# Tuning a minibinder against a Streptomyces DUF3224 protein

The target, a DUF3224 domain-containing protein from an unclassified Streptomyces: MPTSSSAPATPATPAPASAPASAQTGGVFTFADWQEHPLGPQGTTPRLAQASVTNSFTGRIEAPATACAYTVAYTGDDTGTYTGMELVSGSVDGREGAFVLEERGTFGPTGTTCHFEVVPGSATGELTGLTGTGGFTSRHGEPSVTYTFTYDIA

The starting minibinder, 67 residues long: MSLEIRYEDGYRIVIFKIPGGGFFRVDFRADSDDPDDEEEIRRHLQRAIRIARRFVPLFDEYLRELR

Backbone model:
Amino acid sequence: MPTSSSAPATPATPAPASAPASAQTGGVFTFADWQEHPLGPQGTTPRLAQASVTNSFTGRIEAPATACAYTVAYTGDDTGTYTGMELVSGSVDGREGAFVLEERGTFGPTGTTCHFEVVPGSATGELTGLTGTGGFTSRHGEPSVTYTFTYDIA
Amino acid sequence: MSLEIRYEDGYRIVIFKIPGGGFFRVDFRADSDDPDDEEEIRRHLQRAIRIARRFVPLFDEYLRELR
């Protein structure tokens, strides 16, 4: 279940030789089934759209198919911002449950930057009491997106 | 990858079907009453491609293959 990690500028050797680089701070996700529908007046910017997508997370978060919805604000043909909610059902570092991520991001010609955090009170099961934040930056042409996620369970 | 364009209830629906069973769909409110309005179809396809390039890393490769 351990996943890849990003090498920081500091060169410290992680855990003992037999462990993966278990300074895992996140993982990778991919998406499928993007659907986008216009809201309100169209034709020029600014304009709004609603979108839905299914994401698949591996790494610190394991979730085979999330339910994710965004409101997208376009300020140019390929630039803008979005906010949304993502229902994650799966596990975090082996603890099973469900939780909701509140997400906010910006996108442009070269990629997307997103920040997300756990909606307080949304976590269930072994994840009850989960809080956390994370994010990602994606670039054009990447087959998957590397994310970070830092959390606590009280 | 295959492309499907539909016109339903005043919307032009652009669908890219991705190898492996996924899809990418964008709906546009149509200004034209003609389902076959070539200029509007081109505009909507171009917008859909720009949106898809943000989220589907292989679209550049597939688009080159369609040229």

The target site includes a stretch from F31 to P38, mostly strand, that offers backbone hydrogen-bonding groups and the aromatic rings of F31 and W34. It also takes in F107, an acidic loop bearing D77 and D78, and a loop from H140 to P143.

All structures and outcomes here are computed predictions rather than laboratory measurements. Each round edits the current lead, the best binder so far. The first lead is the starting design, which cannot be placed reliably on the target.

## Round 1: R54F

With R54F, predicted affinity decreases. A neutral ring replaces a positive charge in the binder's first helix, but neither version docks reliably, so contacts cannot explain the loss.

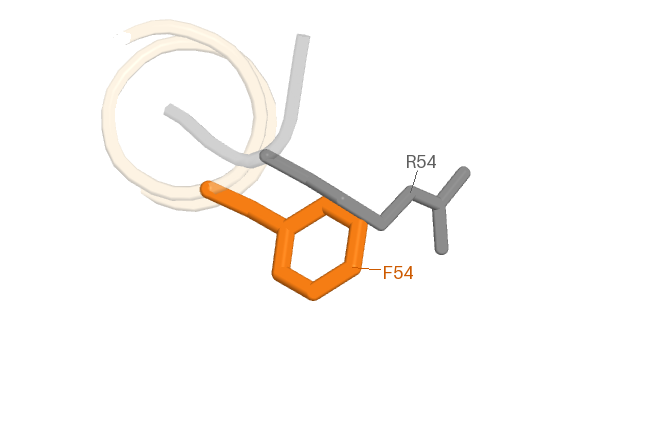
R54F, with the old binder laid onto the new pose, the old side chain gray and the new one orange; target residues, blue in close-ups, are too distant to appear here. Only one of the repeated predictions is pictured each time, with dashes for its possible hydrogen bonds; the description keeps to bonds found in a majority of the models.

## Round 2: F23N

F23N is predicted to boost binding greatly. The binder now has a defined position, with N23 in its third strand making a backbone hydrogen bond to target D33. A small polar residue may suit this acidic neighbor better than a hydrophobic ring. The edit is carried forward.

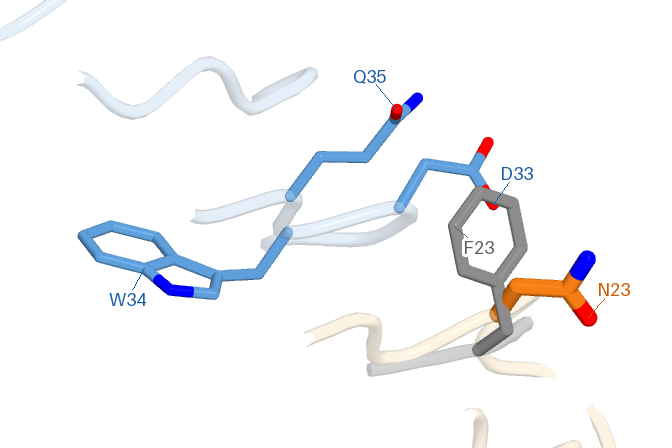
F23N beside target D33, W34 and Q35.

## Round 3: R50K

R50K leaves predicted affinity about the same. Binder R50, in the helix, forms salt bridges with target D77 and D78. Lysine keeps only the D77 bridge, and binder R47 comes close to the like-charged target R47. Bridging both aspartates from here seems dispensable, but the current lead keeps R50.

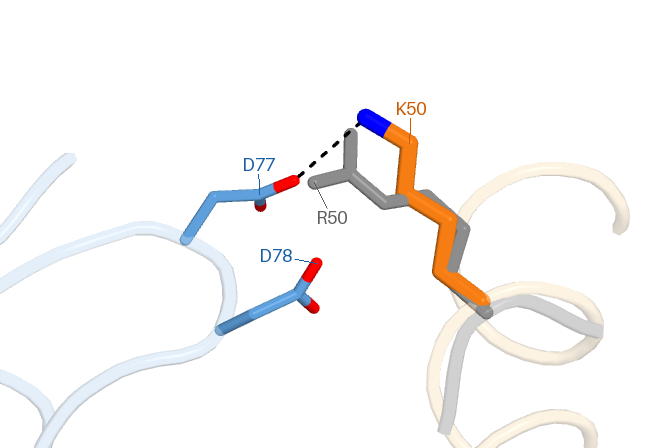
R50K with target D77 and D78.

## Round 4: R54W

Predicted affinity decreases sharply with R54W. In the current lead, R54 forms a salt bridge with target D78 and rests against target H140. Tryptophan leaves no reliable binding mode, perhaps because it removes the charge pair and adds rigid bulk.

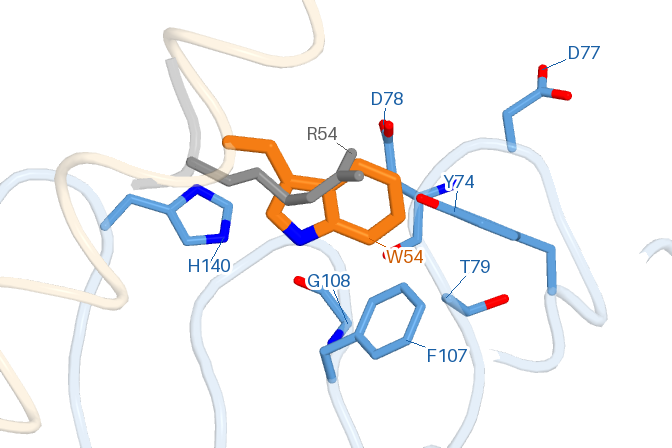
R54W laid onto the lead's pose, near target D78, F107 and H140.

## Round 5: R54I

R54I is predicted to diminish binding severely. Short, branched isoleucine cannot pair with target D78, and the binder's placement becomes uncertain. Since a smaller hydrophobic residue also fares badly, bulk alone is unlikely to be the problem.

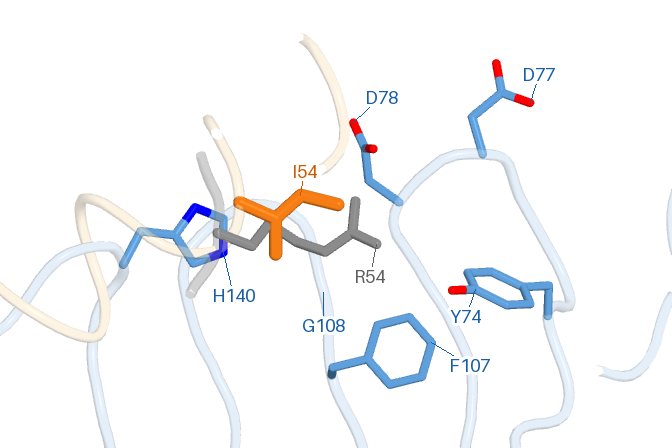
R54I superimposed on the lead's pose, with target D77, D78 and H140.

## Round 6: V26K

V26K brings a large decrease in predicted affinity. Binder V26, in the third strand, lies against target E36. Lysine might seem a natural partner for that glutamate, yet the variant has no dependable docking. Valine's preference for strands may matter more than charge.

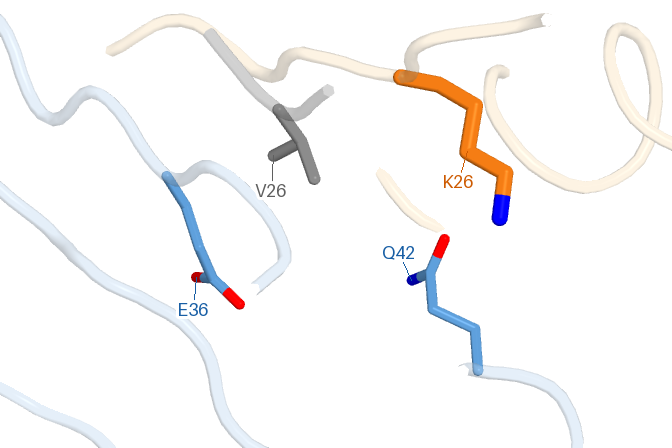
V26K laid onto the lead's pose, beside target E36 and Q42.

## Round 7: G21H

Predicted affinity increases greatly with G21H. Glycine, in the binder's third strand, offers only a backbone-to-backbone hydrogen bond with target D33. Histidine keeps it, packs against target F31 and hydrogen-bonds to that residue's backbone. These additions probably anchor the strand, and H21 joins N23 in the current lead.

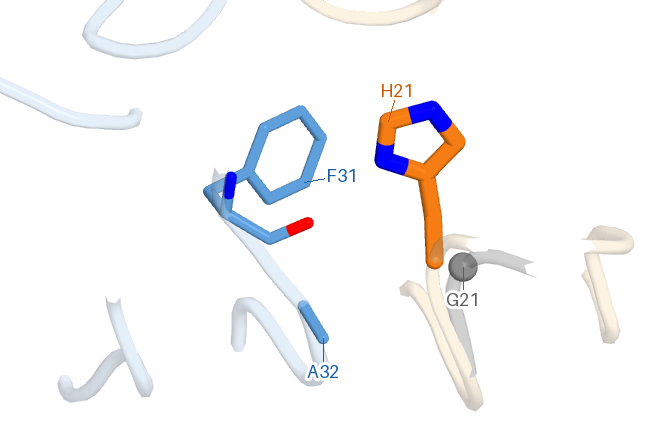
G21H with target F31 and A32.

## Round 8: P57N

P57N is expected to diminish binding markedly. Binder P57 sits in a loop against target E142 and P143, whereas the asparagine variant cannot be placed with confidence. Proline may supply both a packing surface and a restraint on the loop's shape.

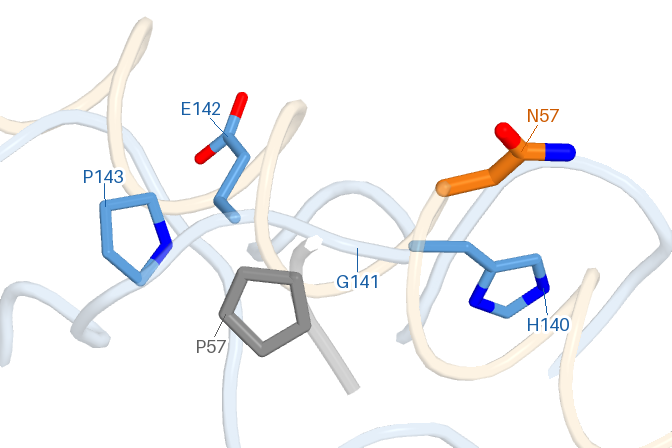
P57N superimposed on the lead's pose, beside target H140 through P143.

## Round 9: F24Y/R54L

With F24Y/R54L, predicted affinity decreases steeply. Binder F24 touches target F31 and W34, but tyrosine retains only W34. Leucine at 54 merely rests against target D78, losing arginine's salt bridge, its packing against target H140 and its backbone bond with target G141. The binder also shifts, and either edit could be responsible.

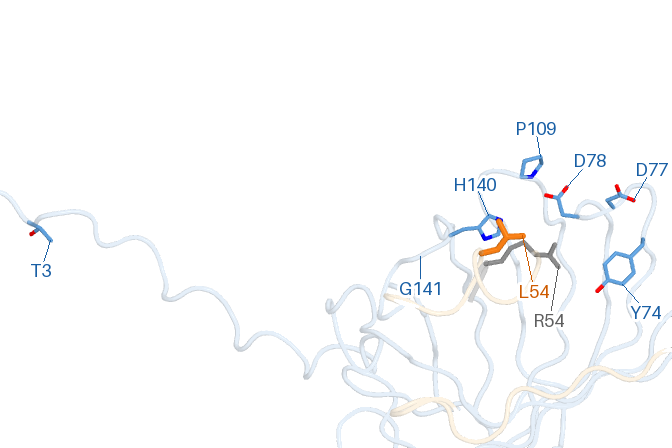
R54L among target D77, D78, H140 and G141.

## Round 10: F24W

F24W is predicted to diminish binding greatly. Tryptophan still meets target F31 and W34, while binder N23 gains a backbone hydrogen bond to target Q35 and binder R50 regains a salt bridge with target D77. The contacts do not explain the loss, though the larger ring may fit less comfortably.

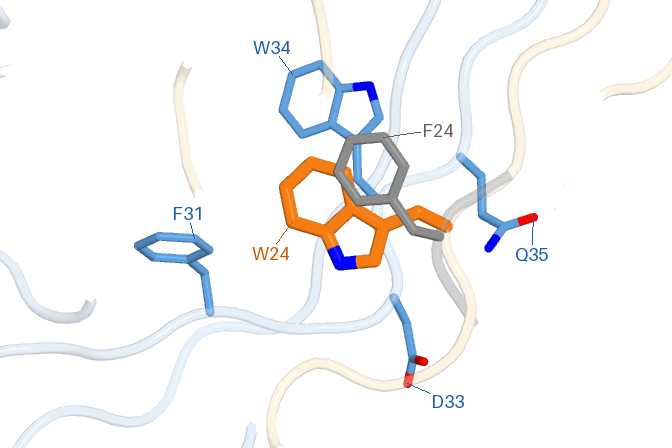
F24W with target F31, D33, W34 and Q35.

## Round 11: R29V/R54I

A large decrease in predicted affinity follows R29V/R54I. In the lead, R29 hydrogen-bonds to the backbone of target G40 and R54 pairs with target D78; the variant has no settled position. R54I is already damaging alone, so the effect of R29V remains unknown.

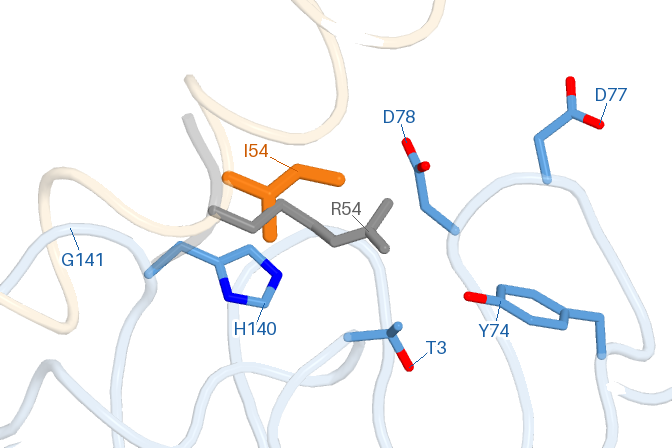
R54I laid onto the lead's pose, near target Y74, D78 and H140.

## Round 12: F55L/P57Q

F55L/P57Q sharply decreases predicted affinity. The lead's F55 reaches from the helix to target F31 and W34, while its P57 meets target E142 and P143. Without these rings, docking becomes unreliable. Lost packing is a plausible cause, but the two edits cannot be separated.

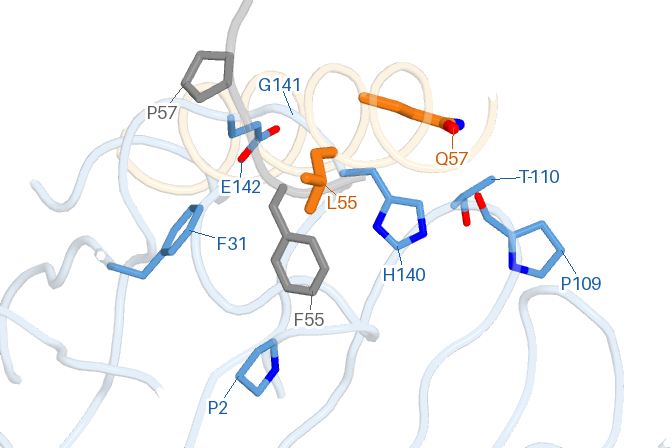
F55L/P57Q superimposed on the lead's pose, with target F31, H140, G141 and E142.

## Round 13: Q46R/R54I

Q46R/R54I is predicted to diminish binding severely. Binder Q46, in the helix, has no consistent target partner, and the variant yields no trustworthy complex. Whatever its own effect, an arginine at 46 does not make up for removing the one at 54.

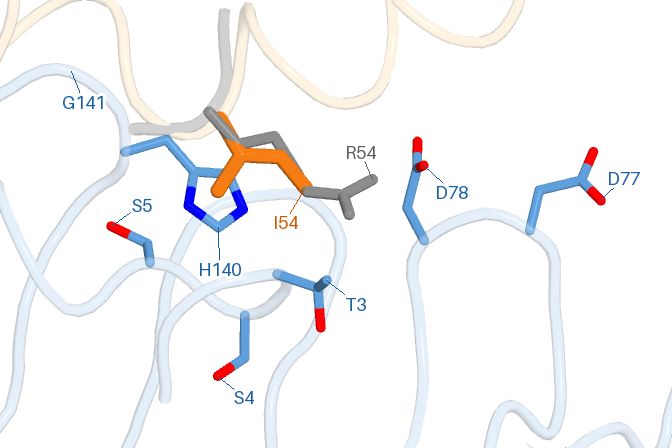
R54I laid onto the lead's pose, beside target D77, D78, H140 and G141.

## Round 14: R53K/L58N

Predicted affinity increases with R53K/L58N. In the binder's helix, R53 grazes target G141 and K53 grazes target H140, while loop position 58 has no lasting contact before or after. These contacts explain little, so the benefit may be indirect: binder R29 gains a backbone hydrogen bond to target Q42. Both edits enter the current lead, and neither can be credited alone.

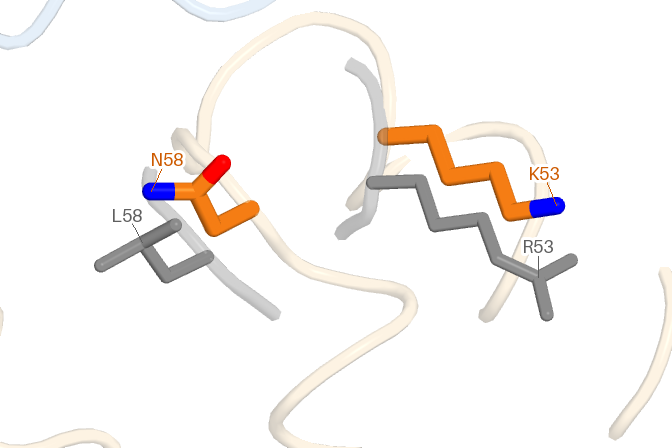
R53K/L58N, with no target residue near enough to be drawn.

## Round 15: R25Y/R54M

With R25Y/R54M, predicted affinity decreases greatly. Tyrosine preserves binder R25's backbone bonds with target W34 and E36 and its packing against target Q35. The lead's R54 now lies against target F107 and H140, without the earlier salt bridge. Methionine keeps both contacts and adds packing against target D78 and a backbone hydrogen bond to H140.

Elsewhere, binder V26 and R50 gain packing, while binder Y11 and R29 lose their contacts with target H37 and Q42, respectively. This mixed exchange does not clearly explain the result. Removing two positive charges near an acidic surface may contribute.

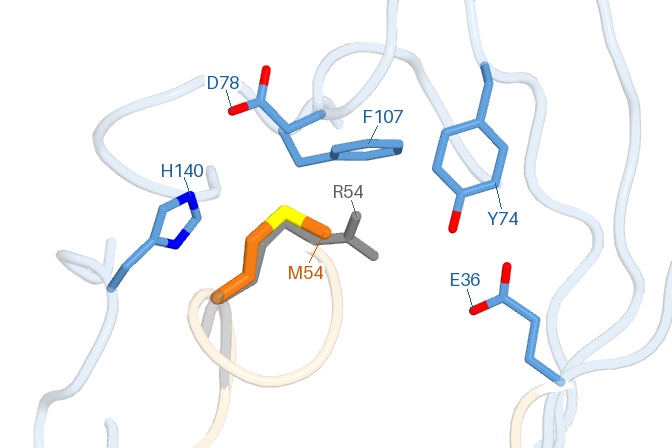
R54M with target D78, F107 and H140.

## Round 16: N23R

Predicted affinity is essentially unchanged by N23R. Arginine keeps the backbone hydrogen bond to target D33 and adds one with target W34, while binder R29 loses its bond to target Q42. This position appears to accept polar side chains of quite different lengths. The current lead retains N23.

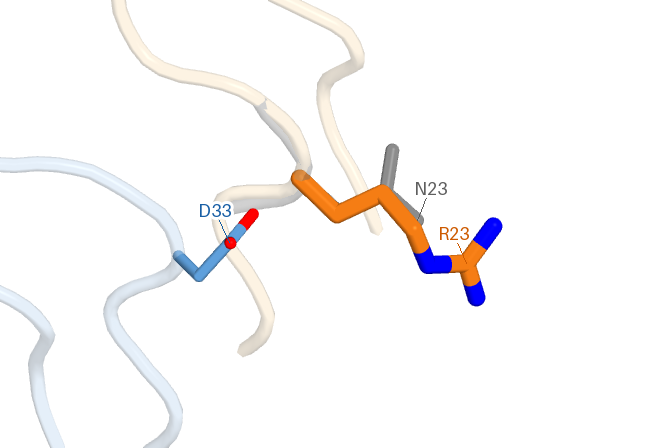
N23R beside target D33.

## Round 17: H21W

H21W is predicted to diminish binding. Tryptophan keeps the hydrogen bond to target F31 and spreads across target F31 through W34, but loses the backbone pairing with target D33. Binder F24 also parts from target F31, and binder R29 from target Q42. The broader ring may disturb the strand's alignment, and H21 stays.

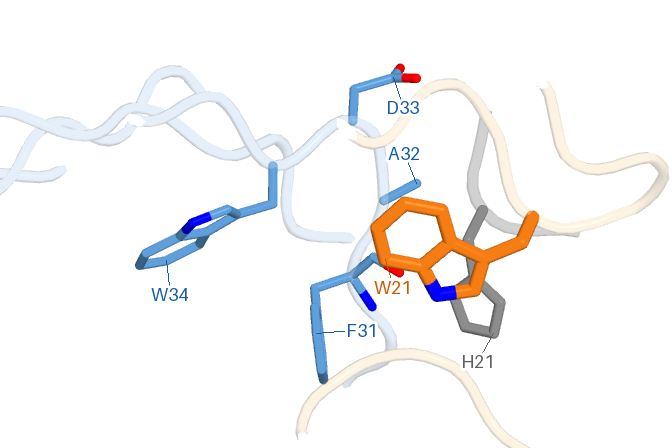
H21W with target F31, A32, D33 and W34.

## The final design

The best design overall comes from round 14 and carries G21H/F23N/R53K/L58N. Its predicted affinity is far higher than the start's, and its interface is modelled with confidence.

Final sequence: MSLEIRYEDGYRIVIFKIPGHGNFRVDFRADSDDPDDEEEIRRHLQRAIRIAKRFVPNFDEYLRELR

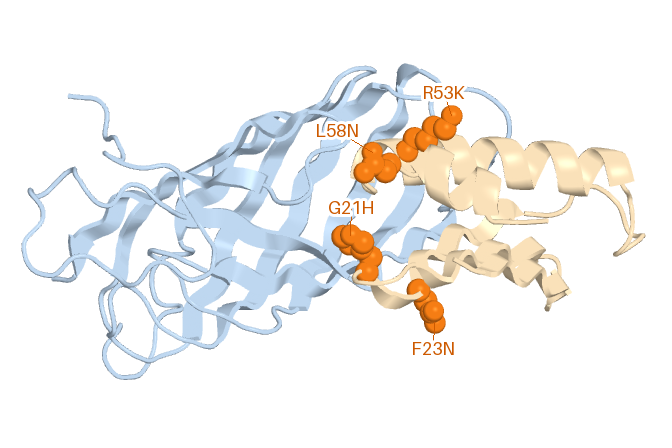
The whole final complex, with the target pale blue, the binder pale orange and the side chains that differ from the start as orange spheres.

## What this target wants from a binder

The predictions favor a binder strand that pairs with the backbone of target D33, W34 and E36, here through H21, R25 and D27. Histidine suits position 21, adding packing and a hydrogen bond while preserving that pairing. Position 23 does best with a polar residue, either asparagine or arginine.

Binder F24 and F55 both cover target F31 and W34, and binder P57 meets target E142 and P143. Single edits support keeping F24, V26 and P57, whereas F55 is tested only in a pair. At binder position 54, near target D78, F107 and H140, the predictions favor long, positively charged arginine over every hydrophobic alternative tried, although leucine and methionine appear only alongside other edits.

On the binder, the predictions argue against phenylalanine at 23, tryptophan at 21 or 24, lysine at 26, asparagine at 57 and hydrophobic replacements for R54, even where an edit appears to add contacts.